# Tuning an antibody against a tetratricopeptide repeat protein

The target is a tetratricopeptide repeat protein from Thiohalophilus sp., or possibly one domain of it.

Target sequence: MDADLLSRLVLYSNDSELVESIRKVAETGDIDAQYALGLIYAEGRGIEPDLVAAYRWLSRALEAGDKDAGDLRHIVLQQMNPLQIAEAEREQSGVCWQ

Its binding site is mostly helical, mixing hydrophobic side chains with charged ones, many of them acidic. The binder is an antibody Fv.

Starting design: VH: EVQLVESGGGLVQPGGSLRLSCAASGFNIIFKVIHWVRQAPGKGLEWVASISQYRGSTSYADSVKGRFTISADTSKNTAYLQMNSLRAEDTAVYYCARAMYPLHLFGGIYYGGYFRYWGQGTLVTVSS VL: DIQMTQSPSSLSASVGDRVTITCRASQSIYNSLAWYQQKPGKAPKLLIYSASTLKSGVPSRFSGSRSGTDFTLTISSLQPEDFATYYCQQYYSGNLTFGQGTKVEIK

Predicted structure:
């Protein structure tokens, strides 16, 4: 992850441009950025909370080897309603459900 | 692979100072909480301090407040424990450990302060 | 501070025995409790978190349960490799506390 981006996170910024920058890094497969997005979406830092997005990004971090991401995803799952769970499973499973 | 390696332990006189290091690899410490946990010879585990860079916060056990300072250098991916005014009862193996970030849930905070990953420890002996 | 009262402080048991270790929290901590195994000269090793969730790779003979503020670690059939000291730890607050430990000796 870019050192400047990390410094802006450490300053505890609630900046939506920062979230977009982190998302771009996460899309390249960066595990730390994927984990950070999971936290950001779960808490709504600089954006509205989105538990489905949090679940998806934490799942990617977990698949890439971050086991704490799996534990955090479990906590996020406990906060999700059935519609959110269905949406997350549809996009995560690789199985197309219409 | 996640690893935590402590260093800086040794023999020090009462009233002295020592700085421990916890070098992390396989992850960026900015995205996890680093803790120090100590164990006096033949005794149980005692939590000492924690640092969360993402939230800019630190916490300390009452037994070390005002004497110990936890910090981190993200450019070296390393956490530190500065120990001042050392006492005989501070003699212990000092472990660093990693936990997930606290999650601010509706109506409260889920701390998630349990440890999948531990270093092997560094011995601090405080004696005259 | 949340105090964790762990018992017994030590026990001796034979291979195959059912072993039960308890912790009591001084206040409600819901399910924010972990169990660790520590062998001499080694760092602690996580067994259980969230009171009853077994960490991946931990043998199924280990289990955890909660009744109010009372927490139990059970080893259903003790094995020779289970000789160790066991600790409970609460993480309900940011000031973490451990139980005093239970030393399990195998005959």
């Amino acid at each position: 992850m870019d050192a400047d981006l990390l410094s802006r996170l450490v300053l505890y910024s609630n900046d939506s441009e920062l979230v977009e920058s982190i998302r771009k890094v996460a899309e390249t497969g960066d595990i730390d950025a994927q984990y950070a997005l999971g936290l950001i979406y779960a808490e709504g830092r600089g954006i509205e909370p989105d538990l489905v997005a949090a679940y998806r990004w934490l799942s990617r971090a977990l698949e890439a080897g971050d086991k704490d991401a799996g534990d955090l995803r479990h906590i996020v799952l406990q906060q999700m309603n059935p519609l959110q769970i269905a949406e997350a499973e549809r996009e995560q499973s690789g199985v197309c459900w219409q | 692979e996640v690893q935590l390696v402590e260093s800086g332990g040794g023999l020090v006189q009462p009233g002295g100072s020592l700085r421990l290091s916890c070098a992390a690899s396989g992850f960026n410490i900015i995205f996890k909480v680093i803790h120090w946990v100590r164990q006096a010879p033949g005794k149980g585990l005692e939590w000492v301090a924690s640092i969360s860079q993402y939230r800019g916060s630190t916490s300390y056990a009452d037994s070390v407040k005002g004497r110990f300072t936890i910090s981190a250098d993200t450019s070296k991916n390393t956490a530190y424990l500065q120990m001042n005014s050392l006492r005989a009862e501070d003699t212990a193996v000092y472990y660093c450990a990693r936990a997930m970030y606290p999650l601010h849930l509706f109506g409260g905070i889920y701390y998630g302060g349990y440890f999948r990953y531990w270093g092997q420890g560094t011995l601090v002996t405080v004696s005259s | 501070d949340i105090q964790m009262t762990q018992s017994p402080s030590s026990l001796s048991a034979s291979v195959g025995d059912r072993v039960t270790i308890t912790c009591r929290a001084s206040q409600s901590i819901y399910n924010s409790l972990a169990w660790y195994q520590q062998k001499p000269g080694k760092a602690p090793k996580l067994l259980i978190y969230s009171a009853s969730t077994l960490k991946s790779g931990v043998p199924s003979r280990f289990s955890g349960s909660r009744s109010g503020t009372d927490f139990t670690l059970t080893i259903s059939s003790l094995q020779p490799e289970d000789f160790a000291t066991y600790y409970c730890q609460q993480y309900y607050s940011g000031n973490l506390t451990f139980g005093q430990g239970t030393k399990v000796e195998i005959k």

Binder residues carry H: or L: for the heavy or light chain, target residues have no prefix, and numbering is sequential along each chain. Each step mutates the baseline, the best design so far. All structures and binding outcomes here are computed, and none has been measured.

## Step 1: H:I30M/H:Y54Q/H:A99K/H:Y117D

The binder carrying H:I30M/H:Y54Q/H:A99K/H:Y117D is predicted to fall far short of the starting design. Originally, H:I30 rests against L6 and V10, while H:Y54 touches L39 and hydrogen-bonds to R45. H:A99 and H:Y117 only graze D68 and K67, respectively. The variant cannot be placed reliably on the target, so its contacts offer no explanation.

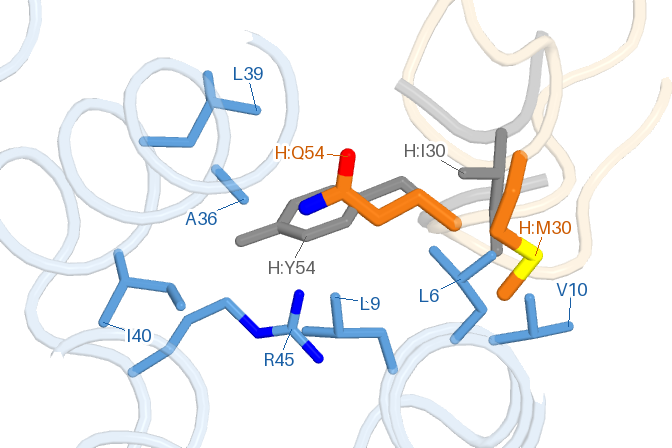
H:Y54Q and H:I30M are overlaid on the earlier pose, with old side chains gray, new ones orange, and target residues including L6, V10, L39 and R45 blue. Here and below, any dashes link polar atoms that lie close in one sampled model; some don't hold up in repeat predictions, and the text doesn't count them.

## Step 2: H:N28S/H:Y54F/H:R55Y/H:Y114Q

In the H:N28S/H:Y54F/H:R55Y/H:Y114Q variant, the modelled interaction is much weaker. H:S28 still touches D32, and H:F54 reaches additional hydrophobic residues. However, H:R55Y trades a salt bridge with E43 for a hydrogen bond, and H:Y114Q nearly loses touch with D71. These losses may outweigh the added packing, though no mutation can be singled out.

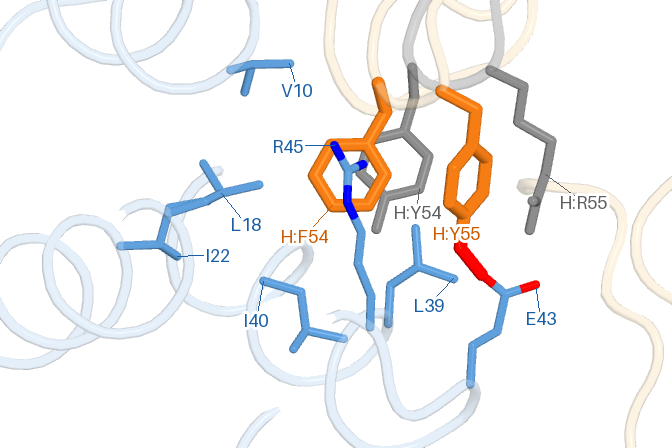
H:Y54F and H:R55Y appear with L39, I40, E43 and R45.

## Step 3: H:R116F

Set against the baseline, H:R116F shows far inferior predicted binding. This CDR-H3 arginine lies against K67 and forms salt bridges with D68 and D71. Phenylalanine cannot pair with those acids, and the variant has no dependable bound structure, suggesting that the charge helps anchor the antibody.

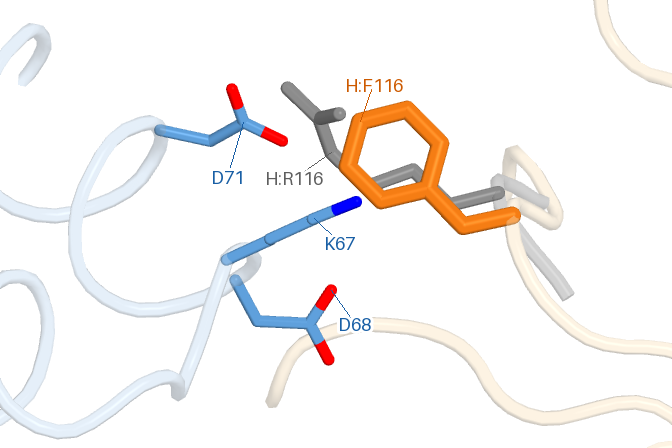
H:R116F is shown with K67, D68 and D71.

## Step 4: H:R98Y

H:R98Y is predicted to make the antibody a poorer binder. The arginine, also in CDR-H3, forms salt bridges with D66 and D68. Tyrosine touches and hydrogen-bonds to D68 alone. A neutral hydroxyl appears to be an incomplete substitute for a positive charge beside clustered aspartates.

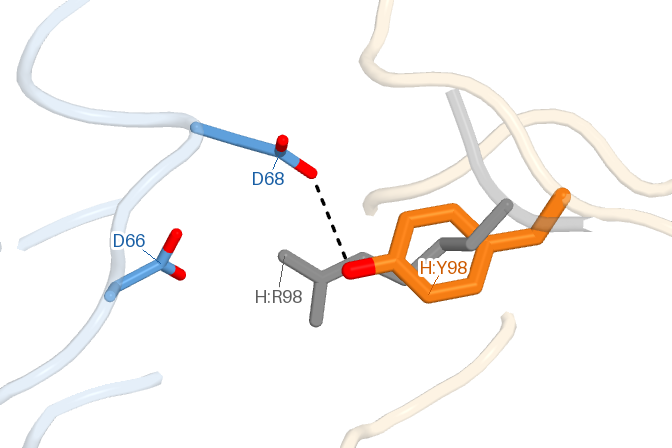
H:R98Y appears with D66 and D68.

## Step 5: H:K32R/H:H104Q

For H:K32R/H:H104Q, the predicted outcome is a gain of affinity. In CDR-H1, H:K32 touches Y35 and D68 but forms a salt bridge only with D66. Arginine stays against Y35 and pairs with both aspartates, plausibly because its broad guanidinium group can span them. H:Q104 keeps the backbone hydrogen bond that histidine makes with E43. The contacts point toward the arginine, but neither mutation is tested alone. Both enter the baseline.

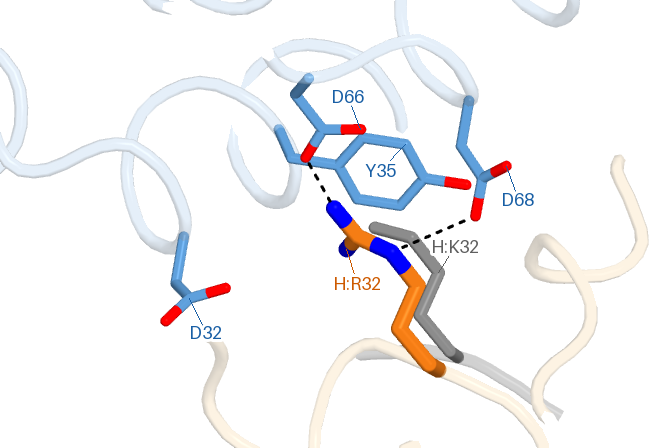
H:K32R is drawn with D32, Y35, D66 and D68.

## Step 6: H:M100Y

With H:M100Y, the antibody is expected to underperform the new baseline. The CDR-H3 methionine fits against D68, D71 and L72. Tyrosine keeps these neighbors and adds I75, while H:F31 exchanges M1 and D32 for Y35 and L39. The bulky ring may disturb the surrounding fit, but the contacts give no clear cause.

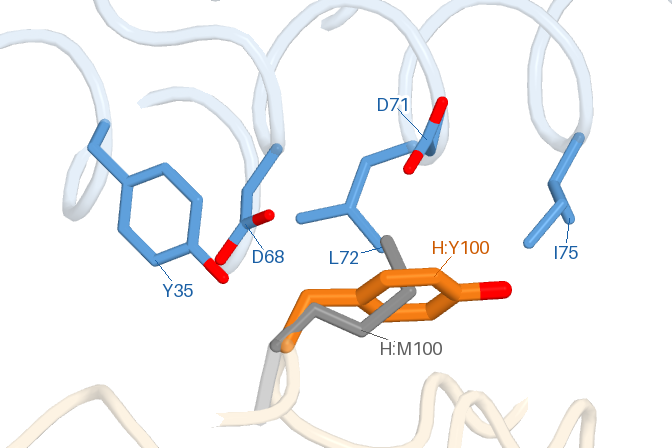
H:M100Y appears with D68, D71, L72 and I75.

## Step 7: H:R32Y/H:Y54L/H:L105G/L:Y49F

In the H:R32Y/H:Y54L/H:L105G/L:Y49F variant, the computed interaction weakens. H:Y32 offers a hydrogen bond to D66 in place of salt bridges, and H:L54 touches R45 without hydrogen-bonding to it. H:G105 gives up A42 and Q79, while L:F49 lacks the hydroxyl that bonds to D71. New contacts between H:Y101 and E43 apparently do not cover the combined cost.

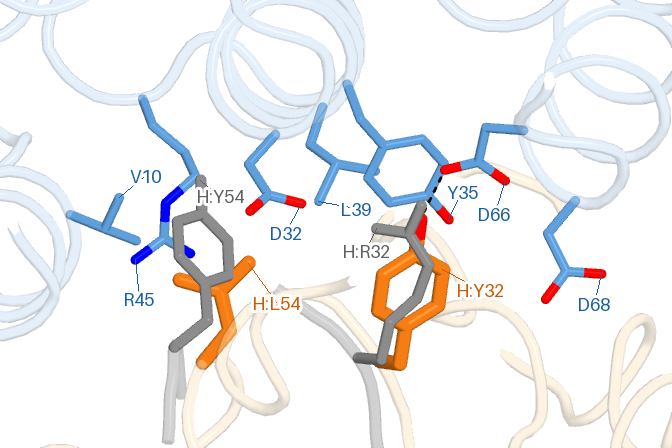
H:Y54L and H:R32Y are shown with Y35, R45, D66 and D68.

## Step 8: H:R32L/H:M100H/H:Q104R/H:L105H

Compared with the baseline, H:R32L/H:M100H/H:Q104R/H:L105H has far inferior predicted binding. The original CDR-H3 residues meet a surface that includes E43, L72 and Q79, and H:R32 pairs with D66 and D68. Leucine cannot replace that charge, which may contribute, but without a trustworthy model of the complex the cause stays open.

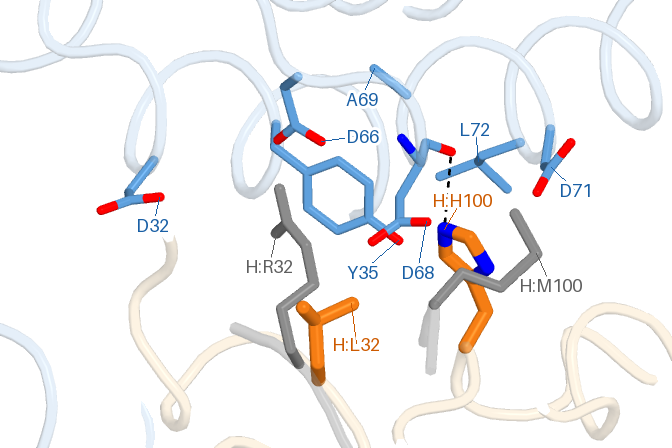
H:M100H and H:R32L appear with Y35, D66, D68, D71 and L72.

## Step 9: H:I30K

H:I30K is predicted to leave the antibody a poorer binder. Isoleucine in CDR-H1 sits on L6 and V10, whereas lysine finds no lasting partner. The antibody shifts, moving H:F31 from M1, L6 and L9 toward I22, V25 and A33. A charged side chain seems ill suited to this hydrophobic patch.

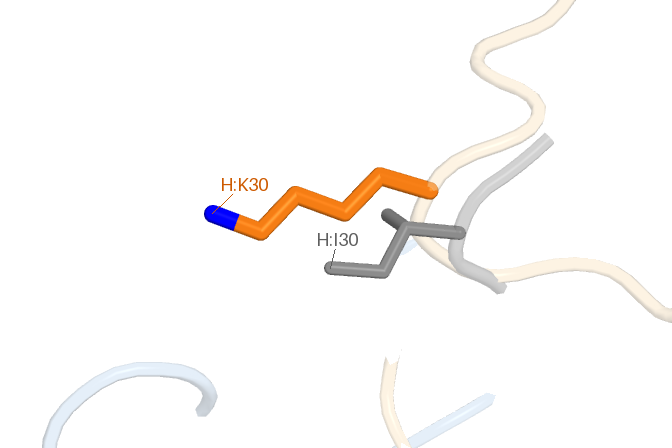
H:I30K is shown with the old binder overlaid on the new pose.

## Step 10: H:F27V/H:Y101K/H:R116T/H:Y117R

For H:F27V/H:Y101K/H:R116T/H:Y117R, the prediction is a large loss of affinity. H:F27 and H:Y117 only brush the target, but H:Y101 lies against L39 and makes a backbone hydrogen bond with Y35, and H:R116 pairs with D68 and D71. No reliable binding geometry emerges. Step 3 makes the missing H:R116 a suspect, without clearing the other mutations.

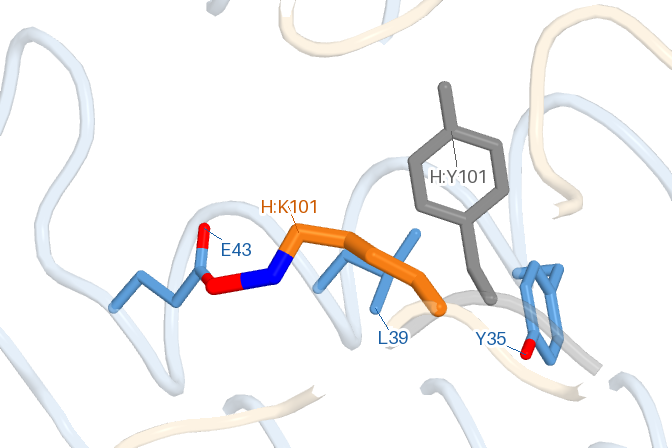
H:Y101K is drawn with Y35, L39 and E43.

## Step 11: H:F31Y/H:L103F

The binder carrying H:F31Y/H:L103F trails the baseline by a wide margin in predicted binding. H:Y31 retains L6, D32 and A36 but loses M1 and L9. H:F103 keeps E43 and L72 while swapping I75 for L39, and H:I30 slips off V10. Either a hydroxyl in largely hydrophobic surroundings or extra bulk in CDR-H3 could be responsible.

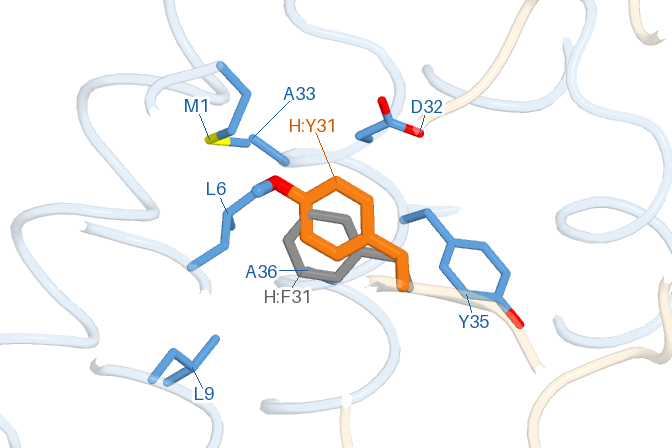
H:F31Y appears with M1, L6, L9, D32 and A36.

## Step 12: H:F31G/H:Q104Y/H:F106S/H:Y117W

In the H:F31G/H:Q104Y/H:F106S/H:Y117W variant, the modelled interaction is greatly weakened. Glycine removes the ring that nestles among M1, L6, L9, D32 and A36. Of the other original residues, H:Q104 engages E43, while H:F106 and H:Y117 hardly reach the target. Losing the H:F31 ring is a plausible cause, though the variant's placement is too uncertain to confirm it.

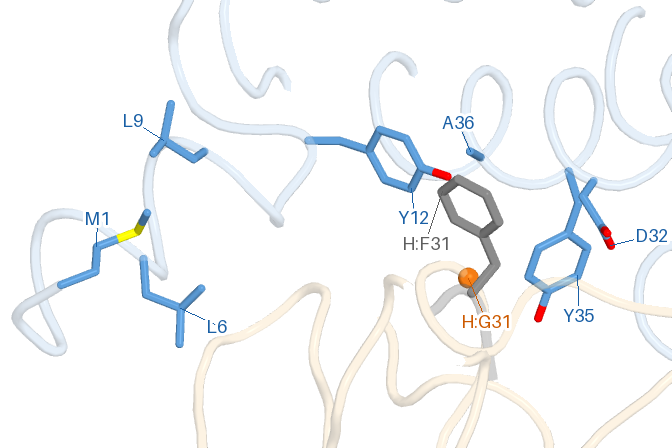
H:F31G is shown with M1, L6, L9, Y35 and A36.

## Step 13: H:Y54F

Set against the baseline, H:Y54F shows superior predicted binding. In the baseline, this CDR-H2 tyrosine touches L9 and R45 and hydrogen-bonds to the latter. Phenylalanine settles against S13, L39, I40 and R45, with a backbone hydrogen bond to R45. Dropping the hydroxyl probably lets the ring sit more comfortably on hydrophobic surface. Elsewhere, D32 gains a hydrogen bond from H:N28 and a salt bridge from H:R32.

H:Y54F joins the baseline. It also appears in step 2, a reminder that a losing combination can contain a useful mutation.

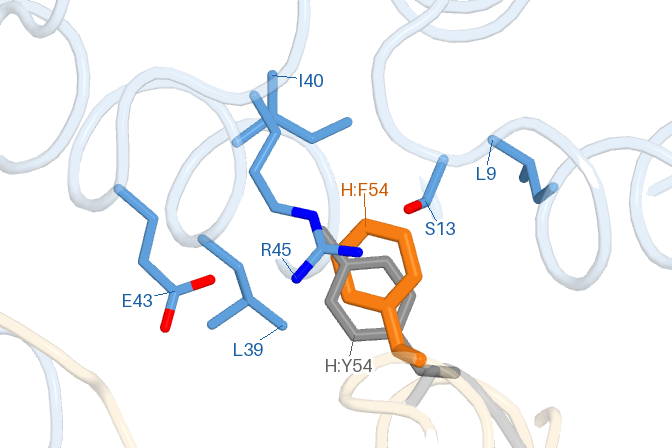
H:Y54F appears with L9, S13, L39, I40 and R45.

## Step 14: H:Y101G/H:R116E

H:Y101G/H:R116E is predicted to make the antibody a much poorer binder. In this baseline, H:Y101 lies against Y35, L39 and E43 and hydrogen-bonds to Y35, E43 and R45. Glycine sustains none of this. Meanwhile, H:E116 puts a negative charge beside D68 and D71, turning salt bridges into likely repulsion. Both changes look costly, but their shares are unknown.

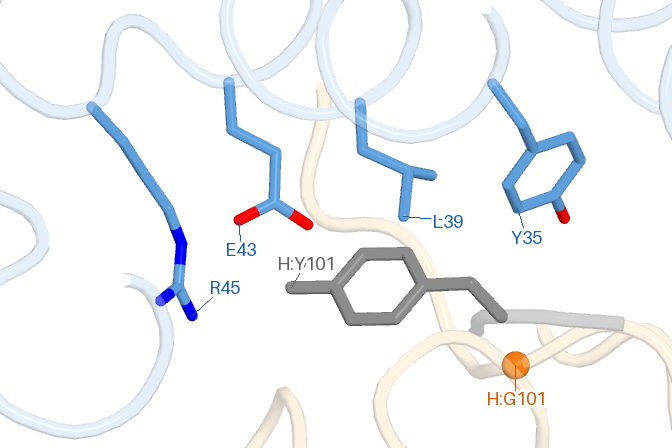
H:Y101G is drawn with Y35, L39, E43 and R45.

## Step 15: H:R32S/H:F54L/H:Y117F/L:S56I

For H:R32S/H:F54L/H:Y117F/L:S56I, the computed outcome is a steep loss of affinity. H:S32 abandons the salt bridges with D32, D66 and D68, and H:L54 leaves the surface around L39 and I40 to touch only L9. The other mutations alter marginal contacts near K67. As in step 7, losing both the arginine and the CDR-H2 ring may explain the decline.

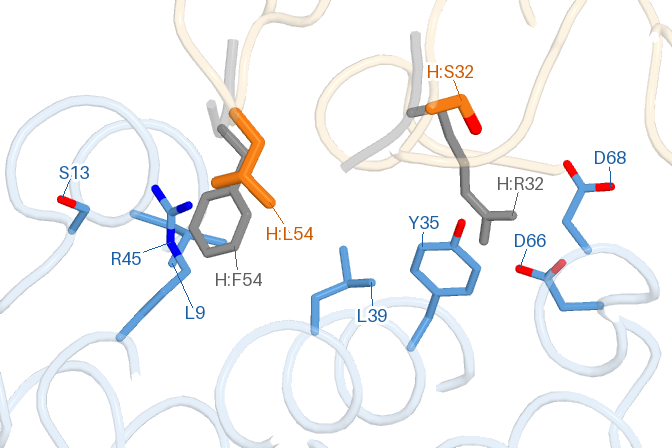
H:F54L and H:R32S appear with L9, L39, R45, D66 and D68.

## Step 16: H:N28T/H:I30Y/H:M100P/H:Y114M

The binder carrying H:N28T/H:I30Y/H:M100P/H:Y114M is predicted to outperform the baseline. H:T28 preserves the hydrogen bonds to D32 and reaches M1. H:Y30 keeps L6 and V10 while releasing L9, and compact H:P100 retains D68 and L72. H:M114 leans on D71, which loses its hydrogen bonds from H:Y114 and L:Y49. Framework residues H:T74 and H:N77 now meet S7 and A3, respectively.

Wider coverage of the target's N-terminal helix may account for the gain, but the credit belongs to the group. All four mutations are kept.

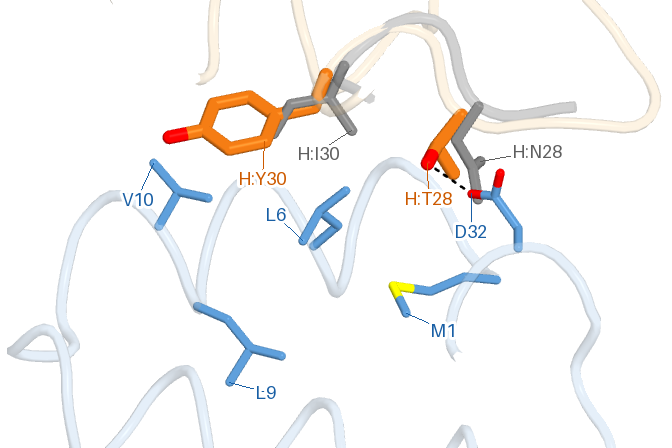
H:N28T and H:I30Y are shown with M1, L6, L9, V10 and D32.

## The resulting design

The best design is H:N28T/H:I30Y/H:K32R/H:Y54F/H:M100P/H:H104Q/H:Y114M, combining steps 5, 13 and 16 with an unchanged light chain. Its interface is confidently modelled, and it is predicted to bind far better than the starting design.

Final sequence: VH: EVQLVESGGGLVQPGGSLRLSCAASGFTIYFRVIHWVRQAPGKGLEWVASISQFRGSTSYADSVKGRFTISADTSKNTAYLQMNSLRAEDTAVYYCARAPYPLQLFGGIYYGGMFRYWGQGTLVTVSS VL: DIQMTQSPSSLSASVGDRVTITCRASQSIYNSLAWYQQKPGKAPKLLIYSASTLKSGVPSRFSGSRSGTDFTLTISSLQPEDFATYYCQQYYSGNLTFGQGTKVEIK

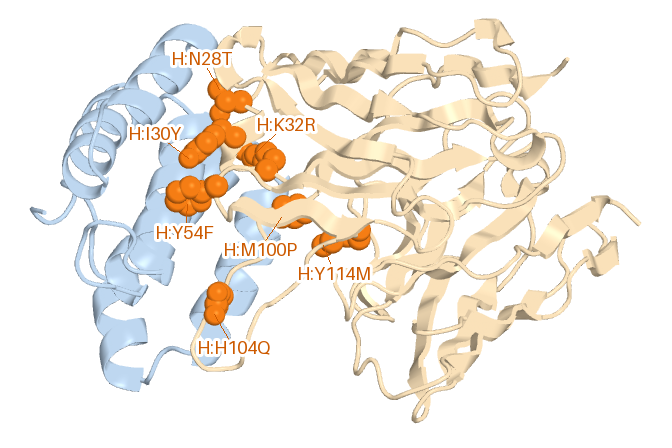
The whole complex shows the target in pale blue and the binder in pale orange, with mutated side chains as orange spheres.

## What this target wants from a binder

The predictions favor positive charge facing the acidic cluster of D66, D68 and D71, supplied by H:R32, H:R98 and H:R116. Single mutations support the latter two, while the evidence for H:R32, and for H:R55 opposite E43, comes from combinations.

They also favor uncharged, largely hydrophobic side chains on the neighboring surface: isoleucine or tyrosine at H:30 against L6 and V10, phenylalanine at H:31 against L6 and A36, and phenylalanine over tyrosine at H:54 beside L39 and I40. H:Y101 appears to suit the mixed surface around L39, E43 and R45, where it both packs and hydrogen-bonds. The tyrosine hydrogen bonds to D71 seem dispensable, at least in the final combination.

The clearest things to avoid, according to these predictions, are aromatic replacements for H:R98 or H:R116, lysine at H:30, and tyrosine at H:100, where methionine or proline fits. Combined mutations also argue against stripping the rings from H:31, H:54 or H:101, and against placing a negative charge beside the target's aspartates.